Biochemist: The target is an IS630 family transposase from Flavobacterium, with this sequence: MILENILKNAADEFSHFNFYVQDESRFGLFTRNDRALTAKGVKPIYTYQNIFKSTYIFGAFSPYNGDSLVMELPYCNGDNFQIFLNEISKKNQKEYKVVILDNGAFHKGKSLIIPKNITLVFLPPYSPELKPSELVWLNMKRKTTSKIYKTMEELKFKLDDIIKELITDEFIKNLFSFYYFFT

The starting minibinder is: QRYVTHPFEVVPDLDDDSGAGGRHQLARLRALVEKSQRDPEKVGIVLRLEKLEESDDPNIEYYTLYITYPQ

Here is the predicted structure of the unmutated complex.
Amino acid sequence: MILENILKNAADEFSHFNFYVQDESRFGLFTRNDRALTAKGVKPIYTYQNIFKSTYIFGAFSPYNGDSLVMELPYCNGDNFQIFLNEISKKNQKEYKVVILDNGAFHKGKSLIIPKNITLVFLPPYSPELKPSELVWLNMKRKTTSKIYKTMEELKFKLDDIIKELITDEFIKNLFSFYYFFT
Amino acid sequence: QRYVTHPFEVVPDLDDDSGAGGRHQLARLRALVEKSQRDPEKVGIVLRLEKLEESDDPNIEYYTLYITYPQ
Repeated sequence: MILENILKNAADEFSHFNFYVQDESRFGLFTRNDRALTAKGVKPIYTYQNIFKSTYIFGAFSPYNGDSLVMELPYCNGDNFQIFLNEISKKNQKEYKVVILDNGAFHKGKSLIIPKNITLVFLPPYSPELKPSELVWLNMKRKTTSKIYKTMEELKFKLDDIIKELITDEFIKNLFSFYYFFT
Repeated sequence: QRYVTHPFEVVPDLDDDSGAGGRHQLARLRALVEKSQRDPEKVGIVLRLEKLEESDDPNIEYYTLYITYPQ
């Protein structure tokens, strides 16, 4: 059939397949109000800055081989998702990528352009189960909470360091394979 | 050789015929399934797609995508 021939030709462009679980997480910049140790009877003095700014980490993680892409982006919206998809597509251009993600509205925008080496696969709405990506976010959040960040640039620098140290093929493969097994 | 299989419950958006729409993505996924089963050693993973029983909403179809690979 004509459709089958078109799809066969598209598949021949790519040397191998992979699959990724995609997710986003919000990381906030805010002043912590931890108790300060002070002399008995002295009111603690601290600088309180009412700054509630956030950034987002977009991630795609392969349980197959631990390959991943992690990007800090300022918003969780369709435009930033498009940026993320384009970067996924550029990574290993001979690889066809099945990207599994939640059924969020900005993942389905009609202006979204899906790259030719990506197929999106949506999980059902109201999927309350813990995603394996949440374990990545938990590890990252634990590494950021030991410090007070004065600016978004300080937070972004720390996040970049954490990504480079934590997000290795071995870490991702082990974490996601353990989460998704069969036995 | 040990193999790992991941089942994913998936729902294409069948109401949307755009390039991002579920009908287009489902057609691409079916082509990948066929290629993975024809040339599993070349592409590295094997895909299998099973349609689940019909939902109450005729615009919603549920599938299970099985992804299998050697560990």

All structures and effects discussed here are model predictions, untested by experiment. What does R28Y do in the binder's helix?

Structural biologist: Predicted affinity falls sharply. The arginine hydrogen-bonds to target Y96 and the backbone of P115, K116 and I118. Tyrosine probably cannot replace that spread of hydrogen-bond donors, though the mutant has no reliable pose to inspect.

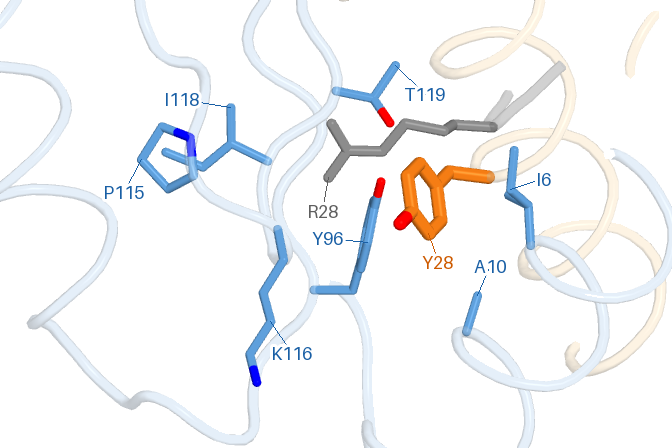
R28Y near target Y96, P115, K116 and I118, with the old side chain gray, the new one orange and target residues blue. In every panel, a dashed line is a polar contact in that particular model; the text counts only contacts that most of the models share.

Biochemist: And L32F, along the same helix?

Structural biologist: It is predicted to impair binding. Leucine rests against target F17 and Y96. Phenylalanine also reaches F14, S15 and H16, but the binder sits differently, suggesting that the ring does not fit the original arrangement.

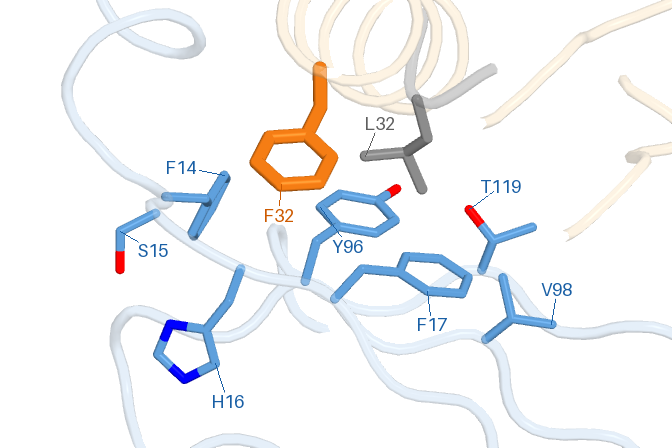
L32F with target F14, S15, H16, F17 and Y96.

Biochemist: What about E9I, in the first strand?

Structural biologist: Predicted affinity rises, making this mutant the running best. Both side chains touch target P124, whose nonpolar ring may suit isoleucine better than charged glutamate. Binder S18 and G19 also gain hydrogen bonds to the target backbone at K108 and G109, although binder L65 leaves target V121.

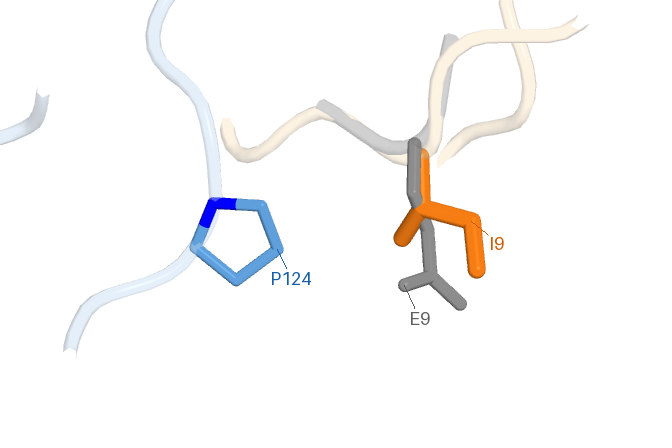
E9I beside target P124.

Biochemist: With E9I in place, what does the loop mutation S18E do?

Structural biologist: Predicted binding is about the same. Serine's hydrogen bond to target K108 disappears, and glutamate finds no lasting partner. Binder R23 gains contacts with target G109 and I114, which may compensate.

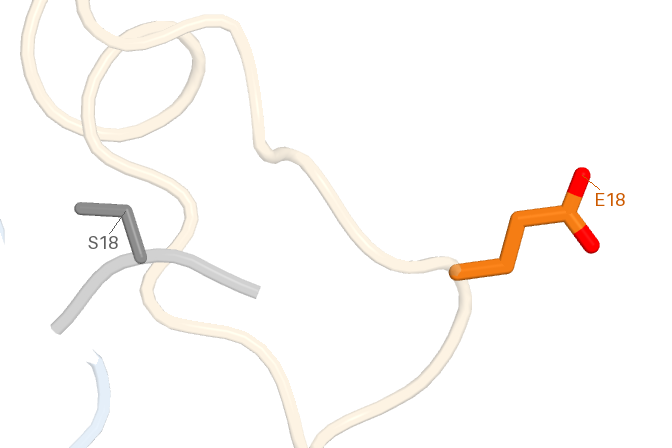
S18E, with the old binder laid onto the new pose and no target residue close enough to draw.

Biochemist: How does H6Y fare in the first strand?

Structural biologist: It is expected to reduce affinity greatly. Histidine lies against target Y180. Tyrosine adds a hydrogen bond there and reaches I100 and L123, but binder F8 loses target F19 and I100, and binder V10 loses target V121. Those hydrophobic losses probably outweigh the local gains.

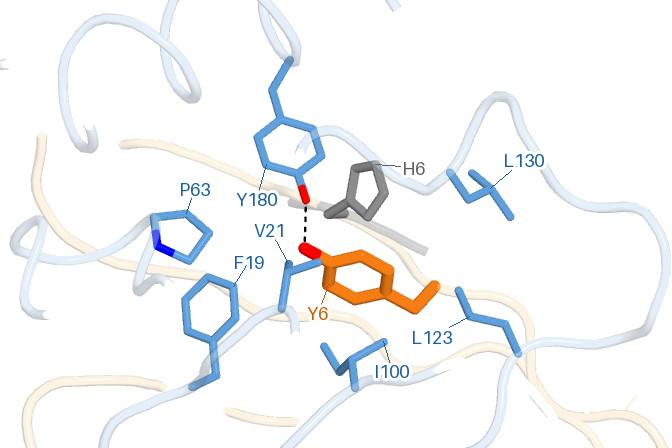
H6Y near target I100, L123 and Y180, with the old binder laid onto the new pose.

Biochemist: And V11S, further along that strand?

Structural biologist: Predicted affinity hardly changes. Serine keeps both the contact with target P124 and the hydrogen bond to F122. That bond joins the backbones, which may explain the tolerance.

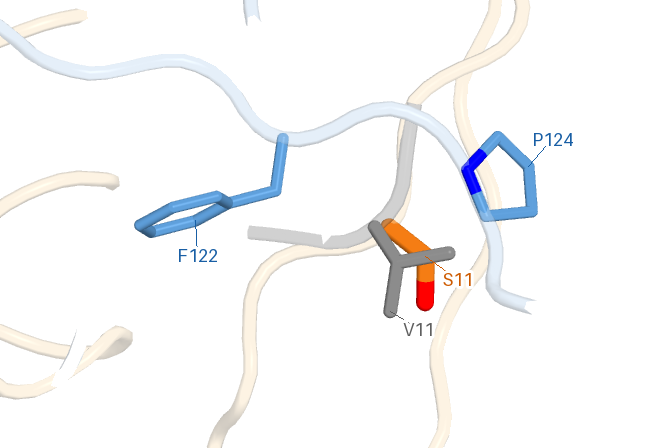
V11S with target F122 and P124.

Biochemist: What happens with H6V?

Structural biologist: Predicted binding is weaker. Valine touches target I100 instead of Y180, and binder F8 and V10 lose the same packing as with H6Y. Since a larger and a smaller replacement share this effect, histidine may help keep the strand seated.

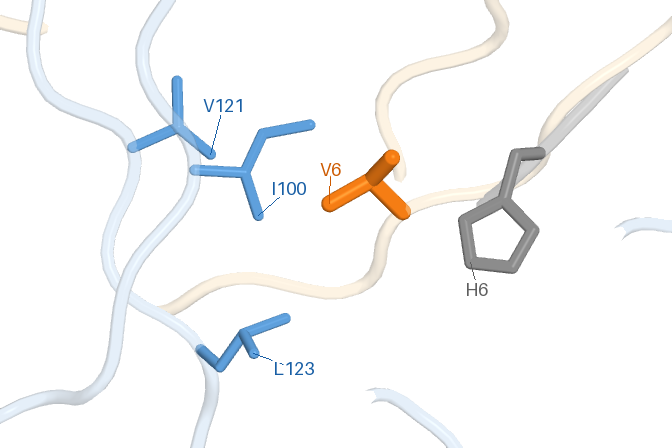
H6V near target I100, V121 and L123, with the old binder laid onto the new pose.

Biochemist: What about I45F, in a binder loop?

Structural biologist: Predicted affinity stays level. The ring keeps isoleucine's contacts with target F17, N18 and Y64 and adds F19. However, binder F8 loses F19, and binder V43 loses its backbone hydrogen bond to target F17, so gains and losses may cancel.

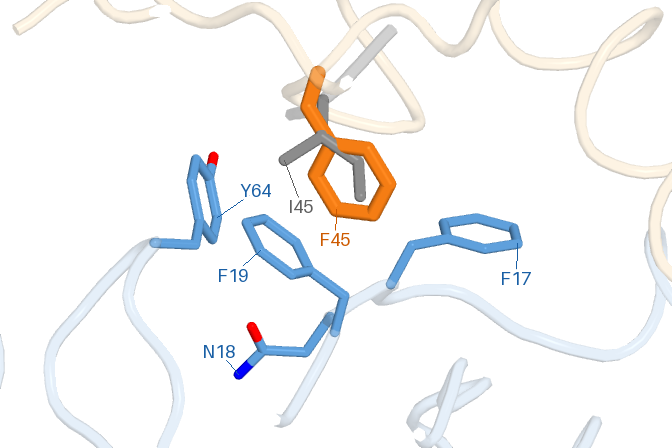
I45F among target F17, N18, F19 and Y64.

Biochemist: Back in the helix, what does L29A do?

Structural biologist: Predicted affinity decreases. Leucine packs against target V121, whereas alanine only grazes T119. A methyl group seems too short to cover this hydrophobic spot on the target's strand.

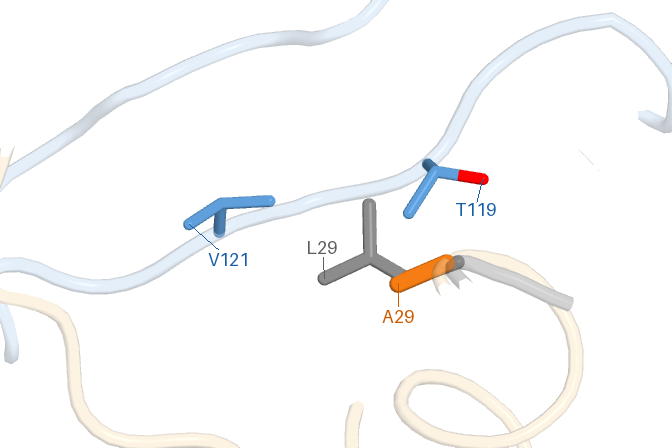
L29A with target T119 and V121.

Biochemist: And Y69F, in the third strand?

Structural biologist: It is predicted to impair binding severely. Tyrosine sits against target F19 and Y64, and the mutation removes only its hydroxyl. In the starting design it hydrogen-bonds to the backbone of target P63, hinting at a polar role. But that bond is not evident in the running best, and the mutant cannot be placed reliably, so the cause is uncertain.

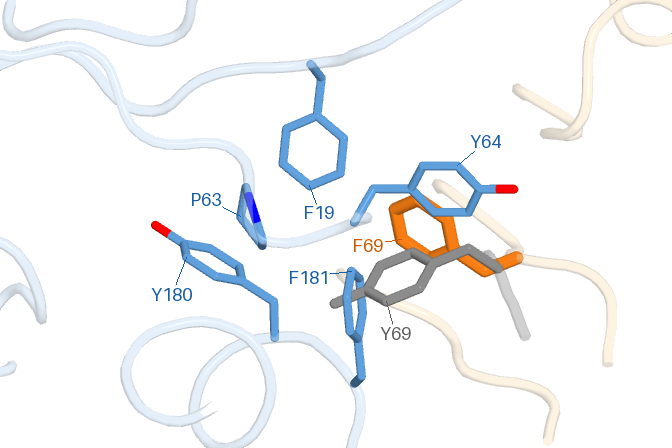
Y69F near target F19, P63 and Y64.

Biochemist: How about P12F, in the first strand?

Structural biologist: It is expected to enhance affinity, and it joins E9I in the running best. Proline makes no persistent contact, while phenylalanine lies against target V121 and F122, plausibly burying more hydrophobic surface. Binder V4 also gains target F181, although binder I9 loses target P124.

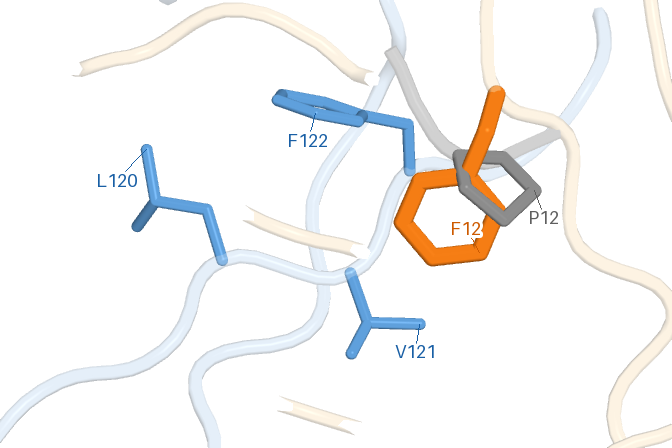
P12F beside target L120, V121 and F122.

Biochemist: On that background, what does R30K do in the helix?

Structural biologist: Predicted binding is essentially unchanged. Arginine only brushes target E4, and lysine keeps the positive charge without a steady contact, so there seems little to lose.

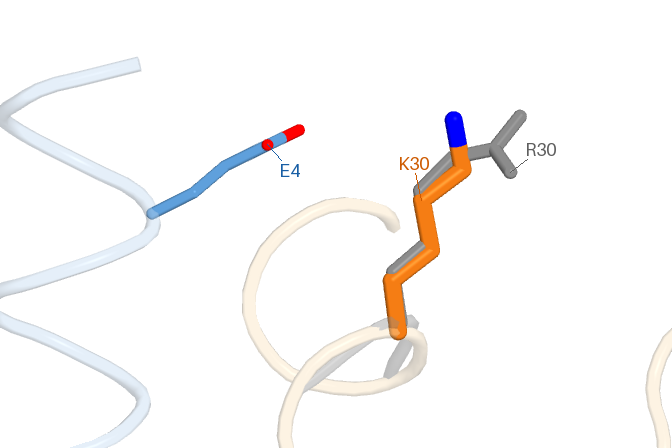
R30K near target E4.

Biochemist: And the loop mutation D16N?

Structural biologist: Expected affinity is much the same. Aspartate forms a salt bridge with target K110, while neutral asparagine hydrogen-bonds to the backbone of K108. The new polar interaction may stand in for the old.

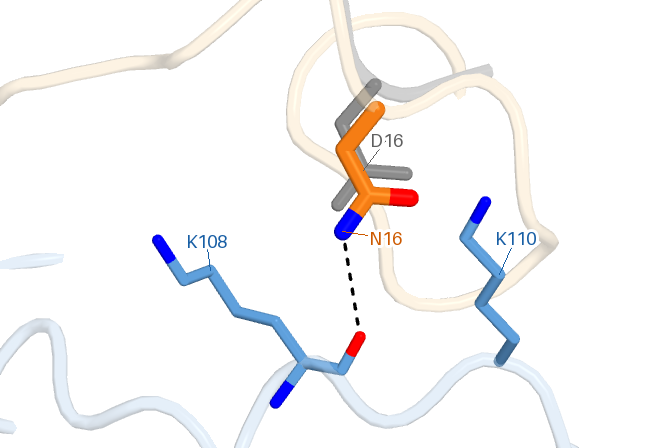
D16N with target K108 and K110.

Biochemist: What about Y62K, in the third strand?

Structural biologist: There is little change in predicted affinity. Tyrosine just skims target P124 and lysine has no stable partner, consistent with a position at the interface's edge.

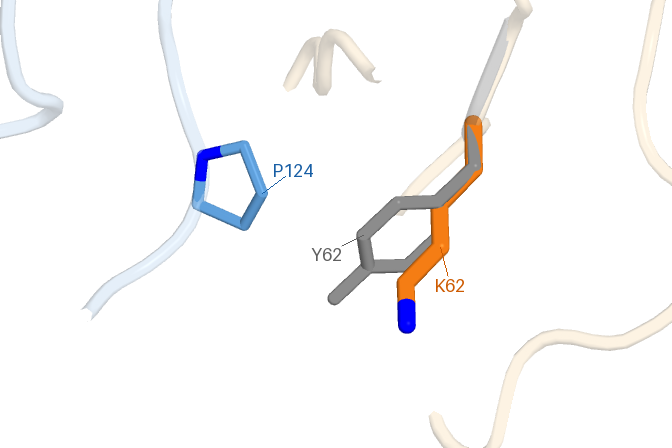
Y62K near target P124.

Biochemist: How does K42Y fare in its loop?

Structural biologist: Predicted binding holds steady. Either side chain makes only glancing contact with target F14, S15 and H16, so the ring apparently finds little to bury.

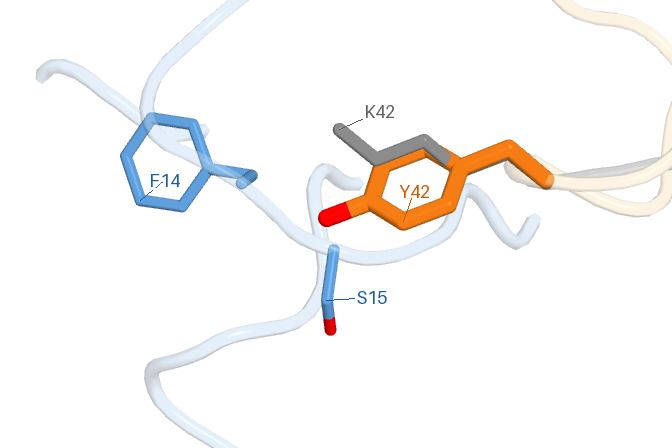
K42Y beside target F14 and S15.

Biochemist: And V11I, in the first strand?

Structural biologist: Predicted affinity is about equal to that of the running best. Isoleucine keeps the backbone bond to target F122 and the packing against F122 and P124, and adds N103 and L123. Together with V11S, this suggests that backbone pairing matters more here than side-chain size.

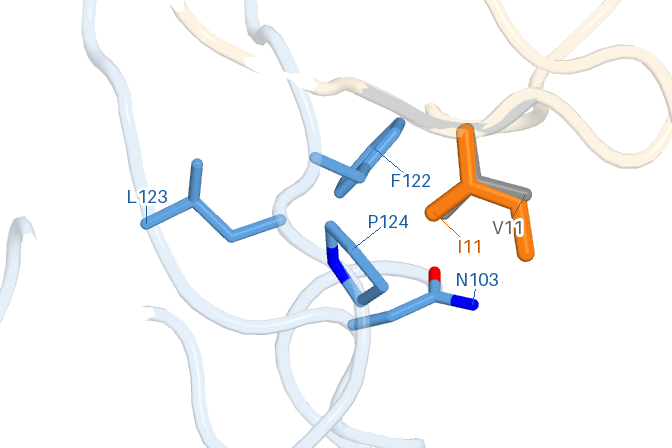
V11I with target N103, F122, L123 and P124.

Biochemist: Which design is best overall?

Structural biologist: The one carrying E9I and P12F, whose predicted binding is far stronger than the starting design's. Its sequence is: QRYVTHPFIVVFDLDDDSGAGGRHQLARLRALVEKSQRDPEKVGIVLRLEKLEESDDPNIEYYTLYITYPQ

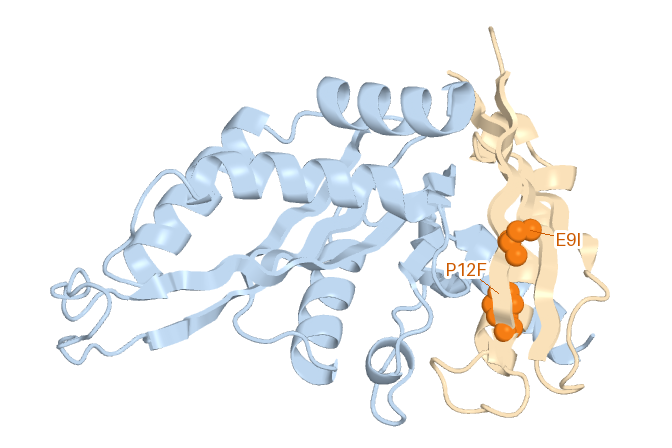
The whole final complex, with the target pale blue, the binder pale orange and the E9I and P12F side chains as orange spheres.

Biochemist: So what does this target want from a binder?

Structural biologist: The predictions favor hydrophobic cover for the target strand around V121 and F122, supplied by binder V10, F12 and L29, with backbone pairing through position 11. They prefer isoleucine to glutamate at binder position 9. They also favor arginine at 28 to donate hydrogen bonds to the target backbone around P115 and I118, leucine at 32 against target F17 and Y96, histidine at 6 beside target Y180, and tyrosine at 69 against target F19 and Y64.

They argue against aromatic replacements like R28Y and L32F, shortening L29, removing the Y69 hydroxyl, and changes at 6 that cost binder F8 and V10 their packing. Binder positions 11, 16, 18, 30, 42, 45 and 62 tolerate the mutations tried without a clear gain. Extra contacts at the mutated residue do not ensure higher predicted affinity, especially when its neighbours lose theirs.